Target, GABA(A) receptor-associated protein from Neognathae: MKFLYKEEHPFEKRRCEGEKIRKKYPDRVPVIVEKAPKARIGDLDKKKYLVPSDLTVGQFYFLIRKRIHLRAEDALFFFVNNVIPPTSATMGQLYQEHHEEDFFLYIAYSDESVYGA

Starting antibody Fv: VH: QVQLQQSGPRLVRPSQTLSLTCAISGDSISISVNGWSWIRQSPSRGLEWLGRTLLLSSWRNDYAVSVKSRITVNPDTSRNQFTLQLNSVTPEDTALYYCARGSDPLSWYGSEPFDYWGQGTLVTVSS VL: QSALTQPASVSGSPGQSITISCTGTSSDGVDLDAANWYQQHPDKAPKVLLYEVSKRASGVSSRFSGSKSGNTASLTISGLQAEDQADYHCSSSANTKTQVFGGGTKLTVL

Predicted starting complex, target first:
Amino acid sequence: MKFLYKEEHPFEKRRCEGEKIRKKYPDRVPVIVEKAPKARIGDLDKKKYLVPSDLTVGQFYFLIRKRIHLRAEDALFFFVNNVIPPTSATMGQLYQEHHEEDFFLYIAYSDESVYGA
Amino acid sequence: QVQLQQSGPRLVRPSQTLSLTCAISGDSISISVNGWSWIRQSPSRGLEWLGRTLLLSSWRNDYAVSVKSRITVNPDTSRNQFTLQLNSVTPEDTALYYCARGSDPLSWYGSEPFDYWGQGTLVTVSS
Amino acid sequence: QSALTQPASVSGSPGQSITISCTGTSSDGVDLDAANWYQQHPDKAPKVLLYEVSKRASGVSSRFSGSKSGNTASLTISGLQAEDQADYHCSSSANTKTQVFGGGTKLTVL
């Protein structure tokens, strides 16, 4: 999956920052959230989040819906490594399984259930 | 325009419960993703953050350690307001109490700037 | 005791620049990257000036700037004006769930 954050920030800087923030806040996880390619959905004003490890994926989903001003009937899907994560997992569990070597978790969002569609 | 309007008693007896209400206009406590905080100010301690309520899929509360055993912050979505309850007050709880909206409570650094404040309520705790 | 230390007072003349410091201790979990600055005139609620060290809140003059070095955040007011006479408070996040305030600084414009 492609993320503008990785194109805008060198790996060494991302890794240094991610490692530092994880050590400083062990009960939180660093997350990058970006719109998937070709998605017809609102933009986020911020892409970088530090979220509590005990927050569920469903709770974080609710936060993102609110920040892009979606109505209850509007579709929203998250993608981590091209798959939709279970809403009952915690962000800590998702981070443990899917964080990258720069210590960030990368999440794409879309109005479609298939990434890049 | 966001406005926070406070109400509640200005005199409370020791050992009783201090209760204050903050009514919100120009924003929705149940729709926006903001923190809803109580902060107090006294000459001896300056500004002191007490606690916050925040709606994600359910309400989450965070409290300052100094008052954690005595404080409750309750949202009321039907009236678009939130309340402070501080139990077992002493004269050291005498202060000017503010409610405030905290912007971006899950931001990277957790800075949560307080961009809108109520008018303040001076609460005296004495016999 | 506050985890953030500010000078009790500072003074300056119109047109000058002044700096107010806000120093944390490294052991208290205070994150000065989260530093906010507030202006408070007498009998008024505080008004946010800066957040995340150096970002200006909407409508705040560019005369107000912020920086951080080590465990110290700084507010600088350039081109000092009479209406800048107020109390100034810093705040920061502790453990990303709680907020702490400094003791406040009274700025006198002479």

The site comprised target strand residues Lys48 to Pro52, flanked by Ile21, Pro30 and Phe104 on one side and a helix spanning Gln59 to Arg67 on the other. Residues are numbered sequentially along each chain. All structures and binding outcomes were computed, not measured. Each variant was compared with the parent sequence, the best design up to that point, and mutations were carried forward only where stated.

Heavy-chain Arg60→Lys altered a CDR-H2 residue salt-bridged to target Asp54. The predicted effect on binding was strongly favorable, and the mutation was retained. Lysine kept the bridge and also packed against Asp54. The pose shifted, bringing heavy-chain Ile31 against target Phe62 and heavy-chain Val33 against target Leu55 and Gln59, so the shorter cation may have allowed closer seating.

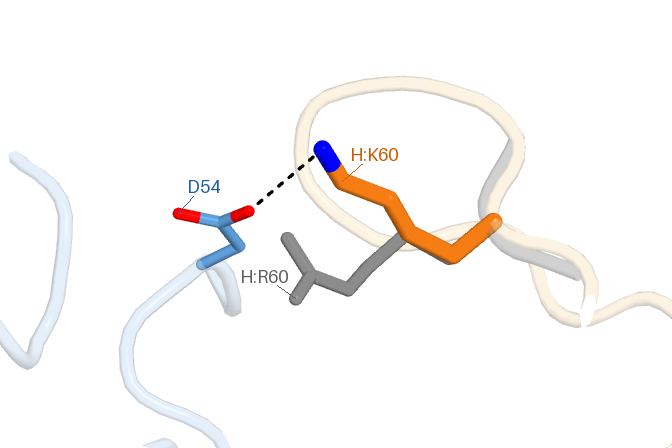
Heavy-chain Arg60→Lys beside target Asp54, with the old binder laid onto the new pose (old side chain gray, new orange, target blue). In every panel, a dashed line is a polar contact in that particular model; some don't hold up in repeat predictions, and the text doesn't count them.

Heavy-chain Leu106→Ile changed a CDR-H3 residue nestled among target Tyr49, Val51, Phe60 and Leu63, its backbone hydrogen-bonded to that of Leu50. Predicted affinity increased, and the mutation was retained. Isoleucine preserved these interactions and reached target Arg67, although heavy-chain Val33 left target Leu55 and light-chain Asp31 loosened from target Lys24. Its branching probably suited the hydrophobic pocket better.

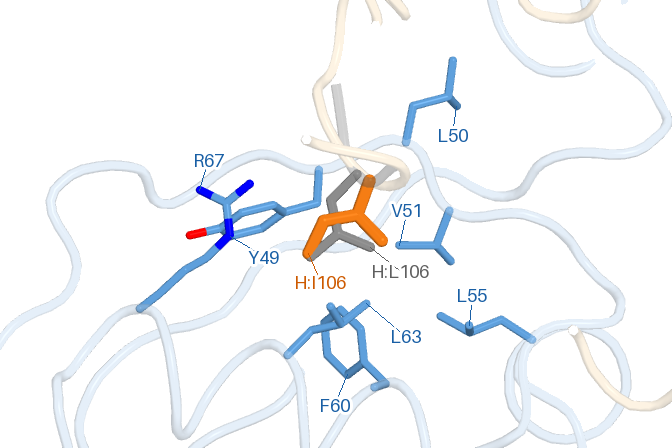
Heavy-chain Leu106→Ile among target Tyr49, Leu50, Val51, Leu55, Phe60, Leu63 and Arg67.

In heavy-chain Leu56→Arg + light-chain Thr96→Trp, the CDR-H2 leucine had rested on target Pro52, Asp54 and Leu55, and the CDR-L3 threonine on target Tyr25 and Arg28. This form was predicted to grip less tightly. Tryptophan added target Leu50, but arginine lost Pro52, and heavy-chain Ile31 left target Phe62. Lost nonpolar packing may have outweighed the gain, though neither mutation was tested alone.

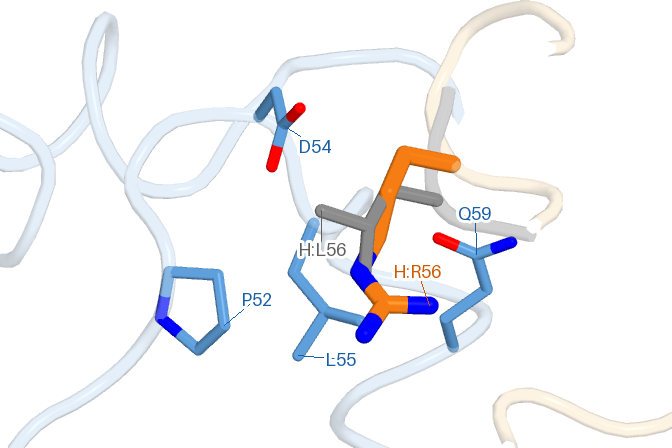
Heavy-chain Leu56→Arg with target Pro52, Asp54, Leu55 and Gln59.

Heavy-chain Lys60→Leu replaced the partner of target Asp54. Modelled binding showed a large regression from the parent sequence. Leucine made no lasting contact, and heavy-chain Ser57 lost its backbone pairing with Asp54. A salt bridge between heavy-chain Asp104 and target Lys46 did not compensate, suggesting that the positive charge had anchored CDR-H2.

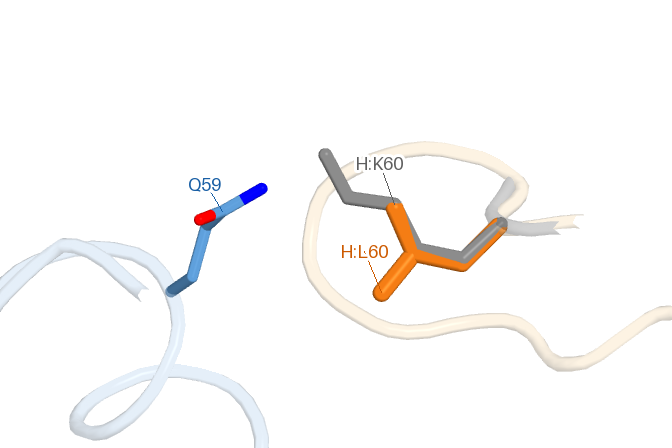
Heavy-chain Lys60→Leu near target Gln59, with the old binder laid onto the new pose.

Heavy-chain Val33→Trp enlarged a CDR-H1 residue lying against target Gln59 and Leu63. It greatly weakened predicted binding. Tryptophan retained only Leu63, probably because its ring was too bulky to sit well against the helix.

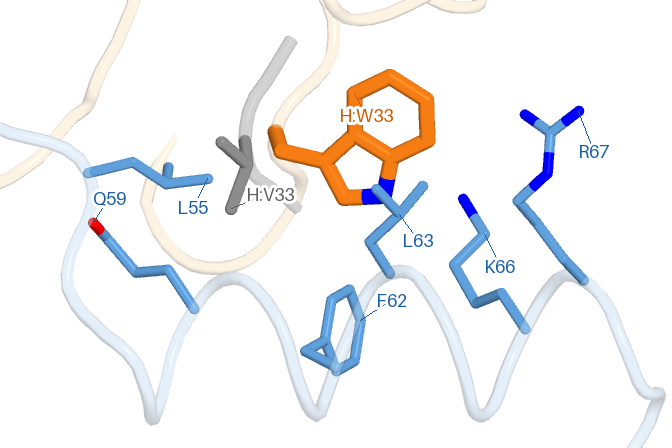
Heavy-chain Val33→Trp with target Leu55, Gln59, Phe62, Leu63, Lys66 and Arg67.

Heavy-chain Ile31→Glu + Ser107→Arg changed a CDR-H1 contact with target Phe62 and a CDR-H3 serine that grazed target Arg28 and Leu50. The pair was computed to be strongly affinity-reducing. Glutamate only brushed target Lys66, and arginine Leu50, while heavy-chain Val33 and Leu55 lost their hold on target Gln59. Either new charge could have unsettled the loops.

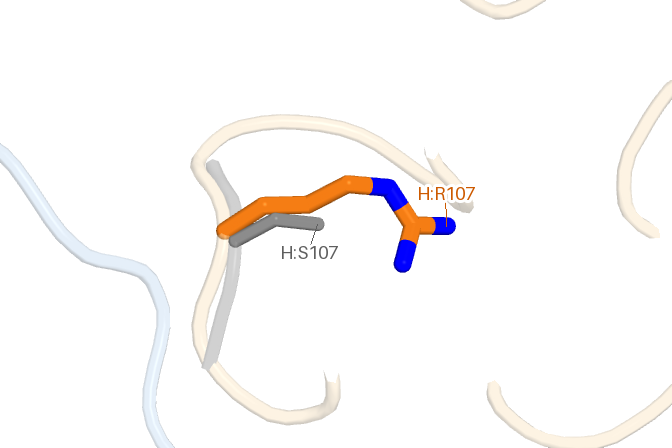
Heavy-chain Ser107→Arg, with no target residue close enough to draw.

Heavy-chain Gly35→Pro + light-chain Asp31→Asn involved a CDR-H1 glycine without stable target contact and a CDR-L1 aspartate skimming target Lys24 and Tyr25. The binding prediction was favorable, and both mutations were retained. Proline remained off the target and asparagine merely grazed Tyr25, so direct contacts did not explain the gain. Heavy-chain Asp104 gained target Leu63, and heavy-chain Pro105 moved from there to target Pro52, hinting at an indirect effect on loop shape.

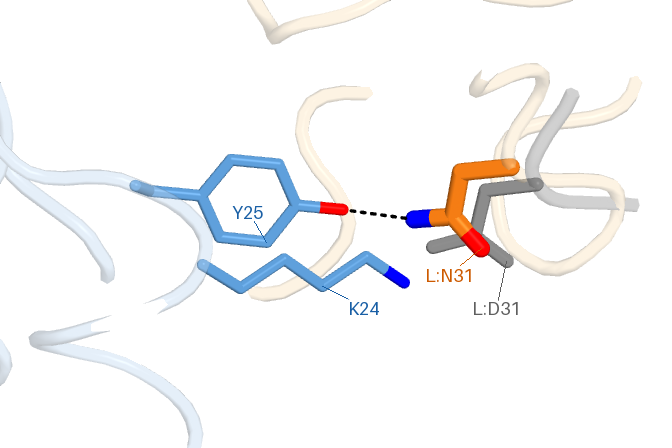
Light-chain Asp31→Asn beside target Lys24 and Tyr25.

Heavy-chain Ile106→Val + Trp108→Met altered the pocket-bound isoleucine and a CDR-H3 tryptophan enclosed by target Glu17, Ile21, Pro30, Lys48, Tyr49, Leu50 and Phe104. Predicted affinity decreased sharply. Valine lost target Arg67 and the backbone bond to Leu50, while methionine reached only Lys48 and Tyr49. Both pockets were probably underfilled, although their contributions could not be separated.

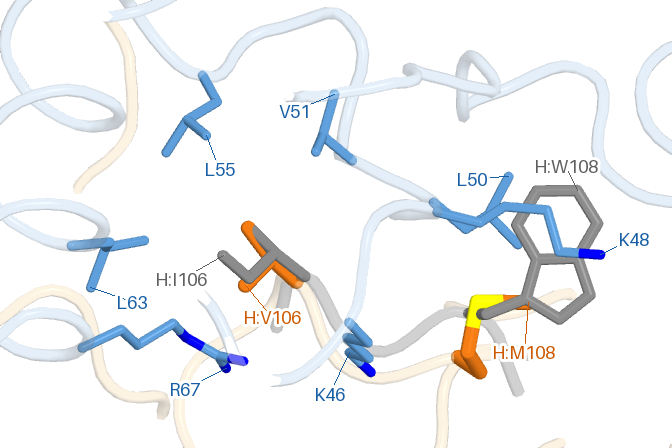
Heavy-chain Ile106→Val + Trp108→Met with target Lys46, Lys48, Leu50, Val51, Leu55, Leu63 and Arg67.

Heavy-chain Ser107→Gly removed a side chain in marginal contact with target Arg28, Leu50 and Arg67. This form was expected to grip about as tightly. The faint contacts persisted, and light-chain Glu52 gained a salt bridge to target Lys46. The serine hydroxyl apparently contributed little.

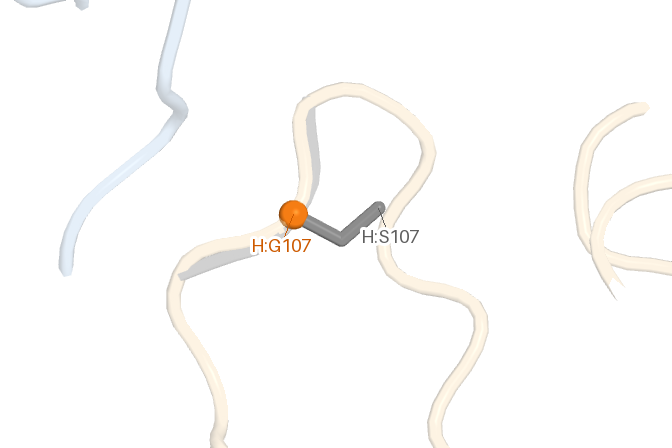
Heavy-chain Ser107→Gly, with no target residue close enough to draw.

Heavy-chain Asn34→Ser + Leu56→Tyr changed a CDR-H1 residue brushing target Lys66 and the leucine over target Pro52, Asp54 and Leu55. Predicted binding regressed from the parent sequence. Serine had no persistent contact, whereas tyrosine kept the leucine's partners. Heavy-chain Asp104 and Pro105 reverted to their earlier packing, a possible cause that could not be assigned to either mutation.

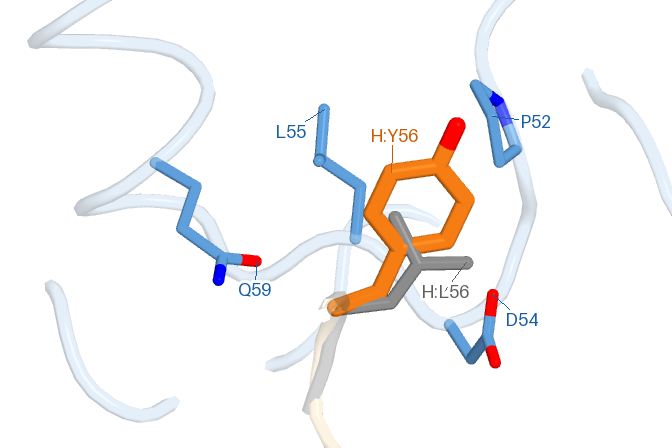
Heavy-chain Leu56→Tyr with target Pro52, Asp54, Leu55 and Gln59.

Heavy-chain Pro105→Lys replaced a CDR-H3 residue that lay against target Pro52 and hydrogen-bonded through its backbone to target Arg28. Modelled binding weakened greatly. The hydrogen bond survived, but the packing disappeared and CDR-H2 loosened around target Asp54. Proline had probably braced the loop, and lysine may also have been repelled by Arg28.

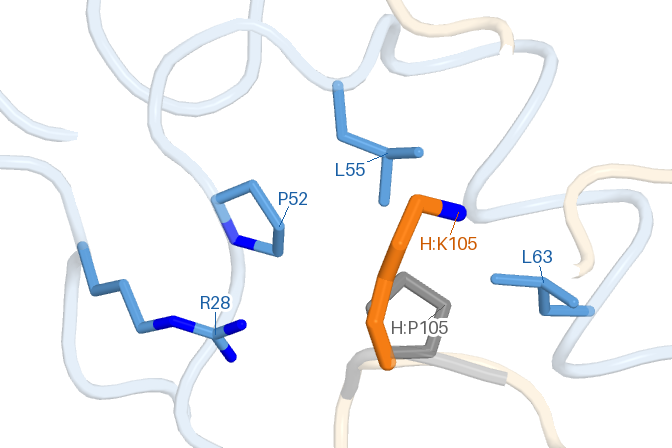
Heavy-chain Pro105→Lys with target Arg28, Pro52, Leu55 and Leu63.

Heavy-chain Leu55→Gln changed a CDR-H2 residue whose backbone hydrogen-bonded to target Gln59. It was predicted to be essentially affinity-neutral. The bond remained, consistent with little role for the side chain, and light-chain Glu52 again paired with target Lys46.

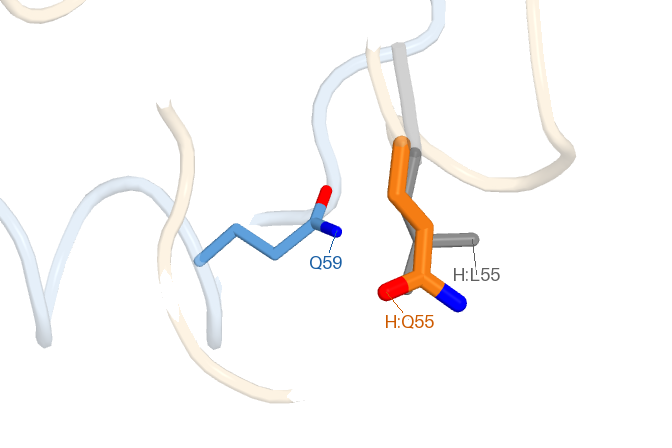
Heavy-chain Leu55→Gln beside target Gln59.

Heavy-chain Ser107→Ile + light-chain Thr96→Tyr enlarged the lightly engaged serine and the threonine on target Tyr25 and Arg28. The binding prediction was strongly unfavorable. Isoleucine only skimmed target Leu50 and Arg67. Tyrosine gained Leu50 but lost a backbone hydrogen bond to Arg28, and light-chain Lys97 no longer packed against target Asp27. Crowding at either position was plausible.

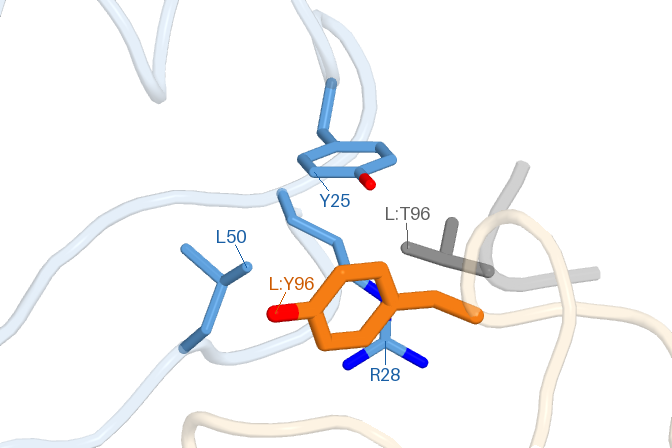
Light-chain Thr96→Tyr with target Tyr25, Arg28 and Leu50.

Heavy-chain Leu55→Lys placed a charge on the residue bonded to target Gln59. Predicted affinity was roughly maintained. Contacts were unchanged, again suggesting that this position acted through its backbone.

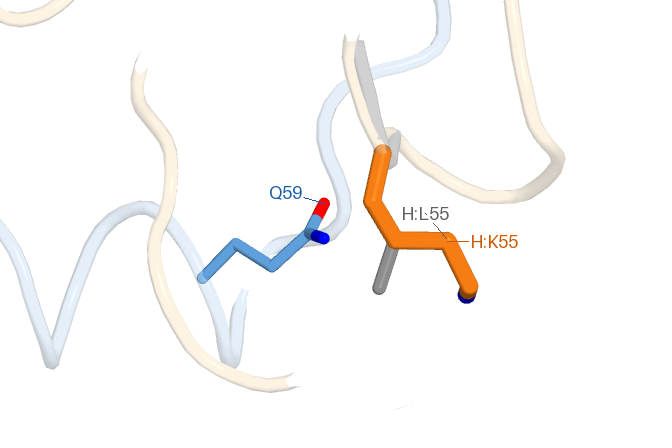
Heavy-chain Leu55→Lys beside target Gln59.

Heavy-chain Ile31→Lys + Asp115→Glu altered the partner of target Phe62 and a CDR-H3 residue with no consistent target contact. This form was predicted to hold about as tightly. Lysine only grazed Phe62 and glutamate stayed unengaged, so the isoleucine's packing seemed dispensable.

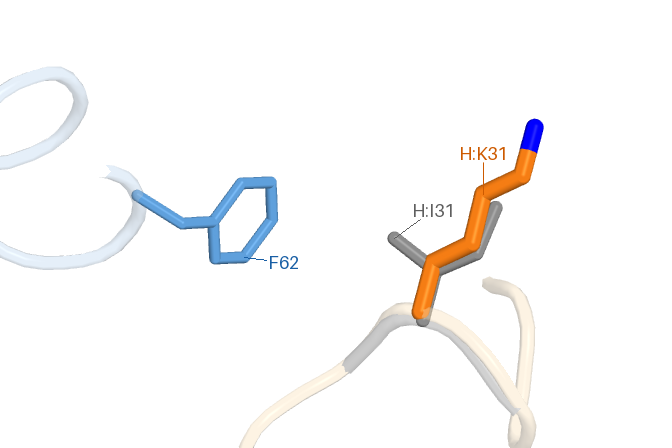
Heavy-chain Ile31→Lys beside target Phe62.

Heavy-chain Ser57→His replaced a CDR-H2 serine whose backbone and hydroxyl both bonded to the backbone of target Asp54. Computed binding showed little change from the parent sequence. Histidine kept the backbone pairing and lay against target Asp54, Thr56 and Thr90, perhaps offsetting the lost hydroxyl bond.

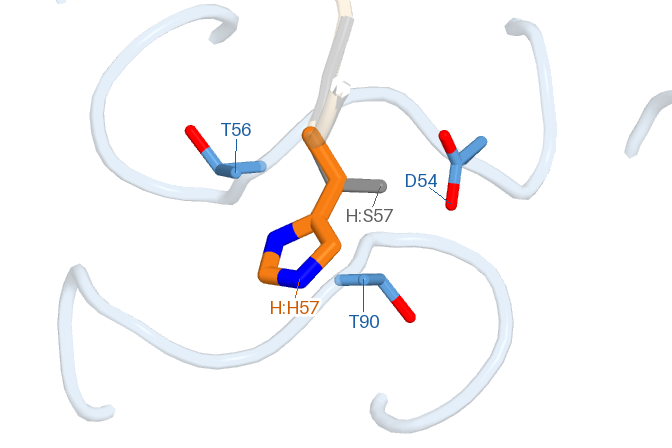
Heavy-chain Ser57→His with target Asp54, Thr56 and Thr90.

Heavy-chain Ser57→Arg changed the same partner of target Asp54. It left predicted binding much as it was. Arginine preserved the backbone pairing and traded the hydroxyl bond for a salt bridge to Asp54 and contact with target Thr90, apparently an even exchange.

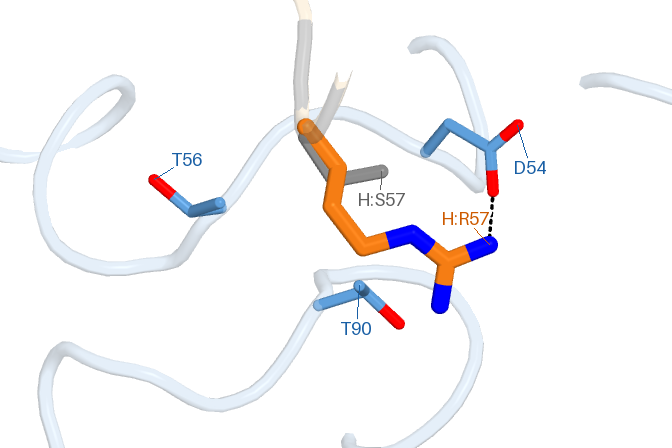
Heavy-chain Ser57→Arg with target Asp54, Thr56 and Thr90.

The best design carried heavy-chain Gly35→Pro + Arg60→Lys + Leu106→Ile and light-chain Asp31→Asn. Its interface was modelled with confidence, and its predicted binding far exceeded that of the starting Fv.

Final sequence: VH: QVQLQQSGPRLVRPSQTLSLTCAISGDSISISVNPWSWIRQSPSRGLEWLGRTLLLSSWKNDYAVSVKSRITVNPDTSRNQFTLQLNSVTPEDTALYYCARGSDPISWYGSEPFDYWGQGTLVTVSS VL: QSALTQPASVSGSPGQSITISCTGTSSDGVNLDAANWYQQHPDKAPKVLLYEVSKRASGVSSRFSGSKSGNTASLTISGLQAEDQADYHCSSSANTKTQVFGGGTKLTVL

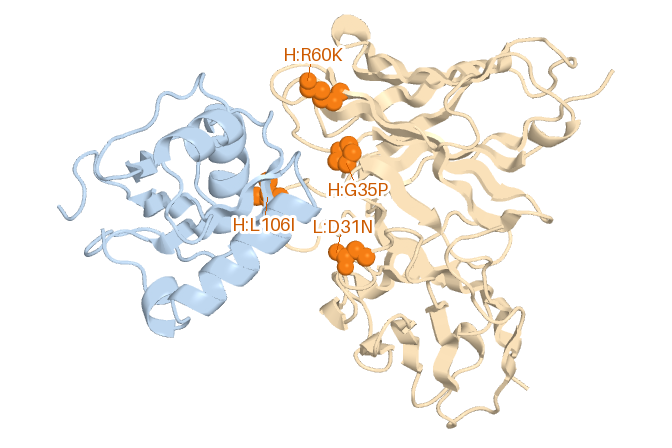
The final complex, with the target pale blue, the binder pale orange and side chains differing from the start as orange spheres.

Overall, the predictions favored a CDR-H3 that filled the hydrophobic pockets on both sides of the target strand, with isoleucine at heavy-chain 106, tryptophan at 108 and proline just ahead at 105. They also favored a cation, preferably lysine, at heavy-chain 60 opposite target Asp54, and compact valine at heavy-chain 33 against the helix. Heavy-chain Pro35 and light-chain Asn31 were supported only as a pair. Around this core, heavy-chain Asp104 and Glu112 and light-chain Lys97 formed salt bridges to target Arg67, Arg28 and Asp27, respectively, but were never varied. Heavy-chain 55 and 57, which bonded through their backbones, tolerated different side chains.

The predictions argued against leucine at heavy-chain 60, tryptophan at 33 and lysine at 105. On the weaker evidence of paired mutations, they also disfavored shrinking the pocket residues, replacing heavy-chain Leu56, placing glutamate at heavy-chain 31, or enlarging heavy-chain Ser107 or light-chain Thr96.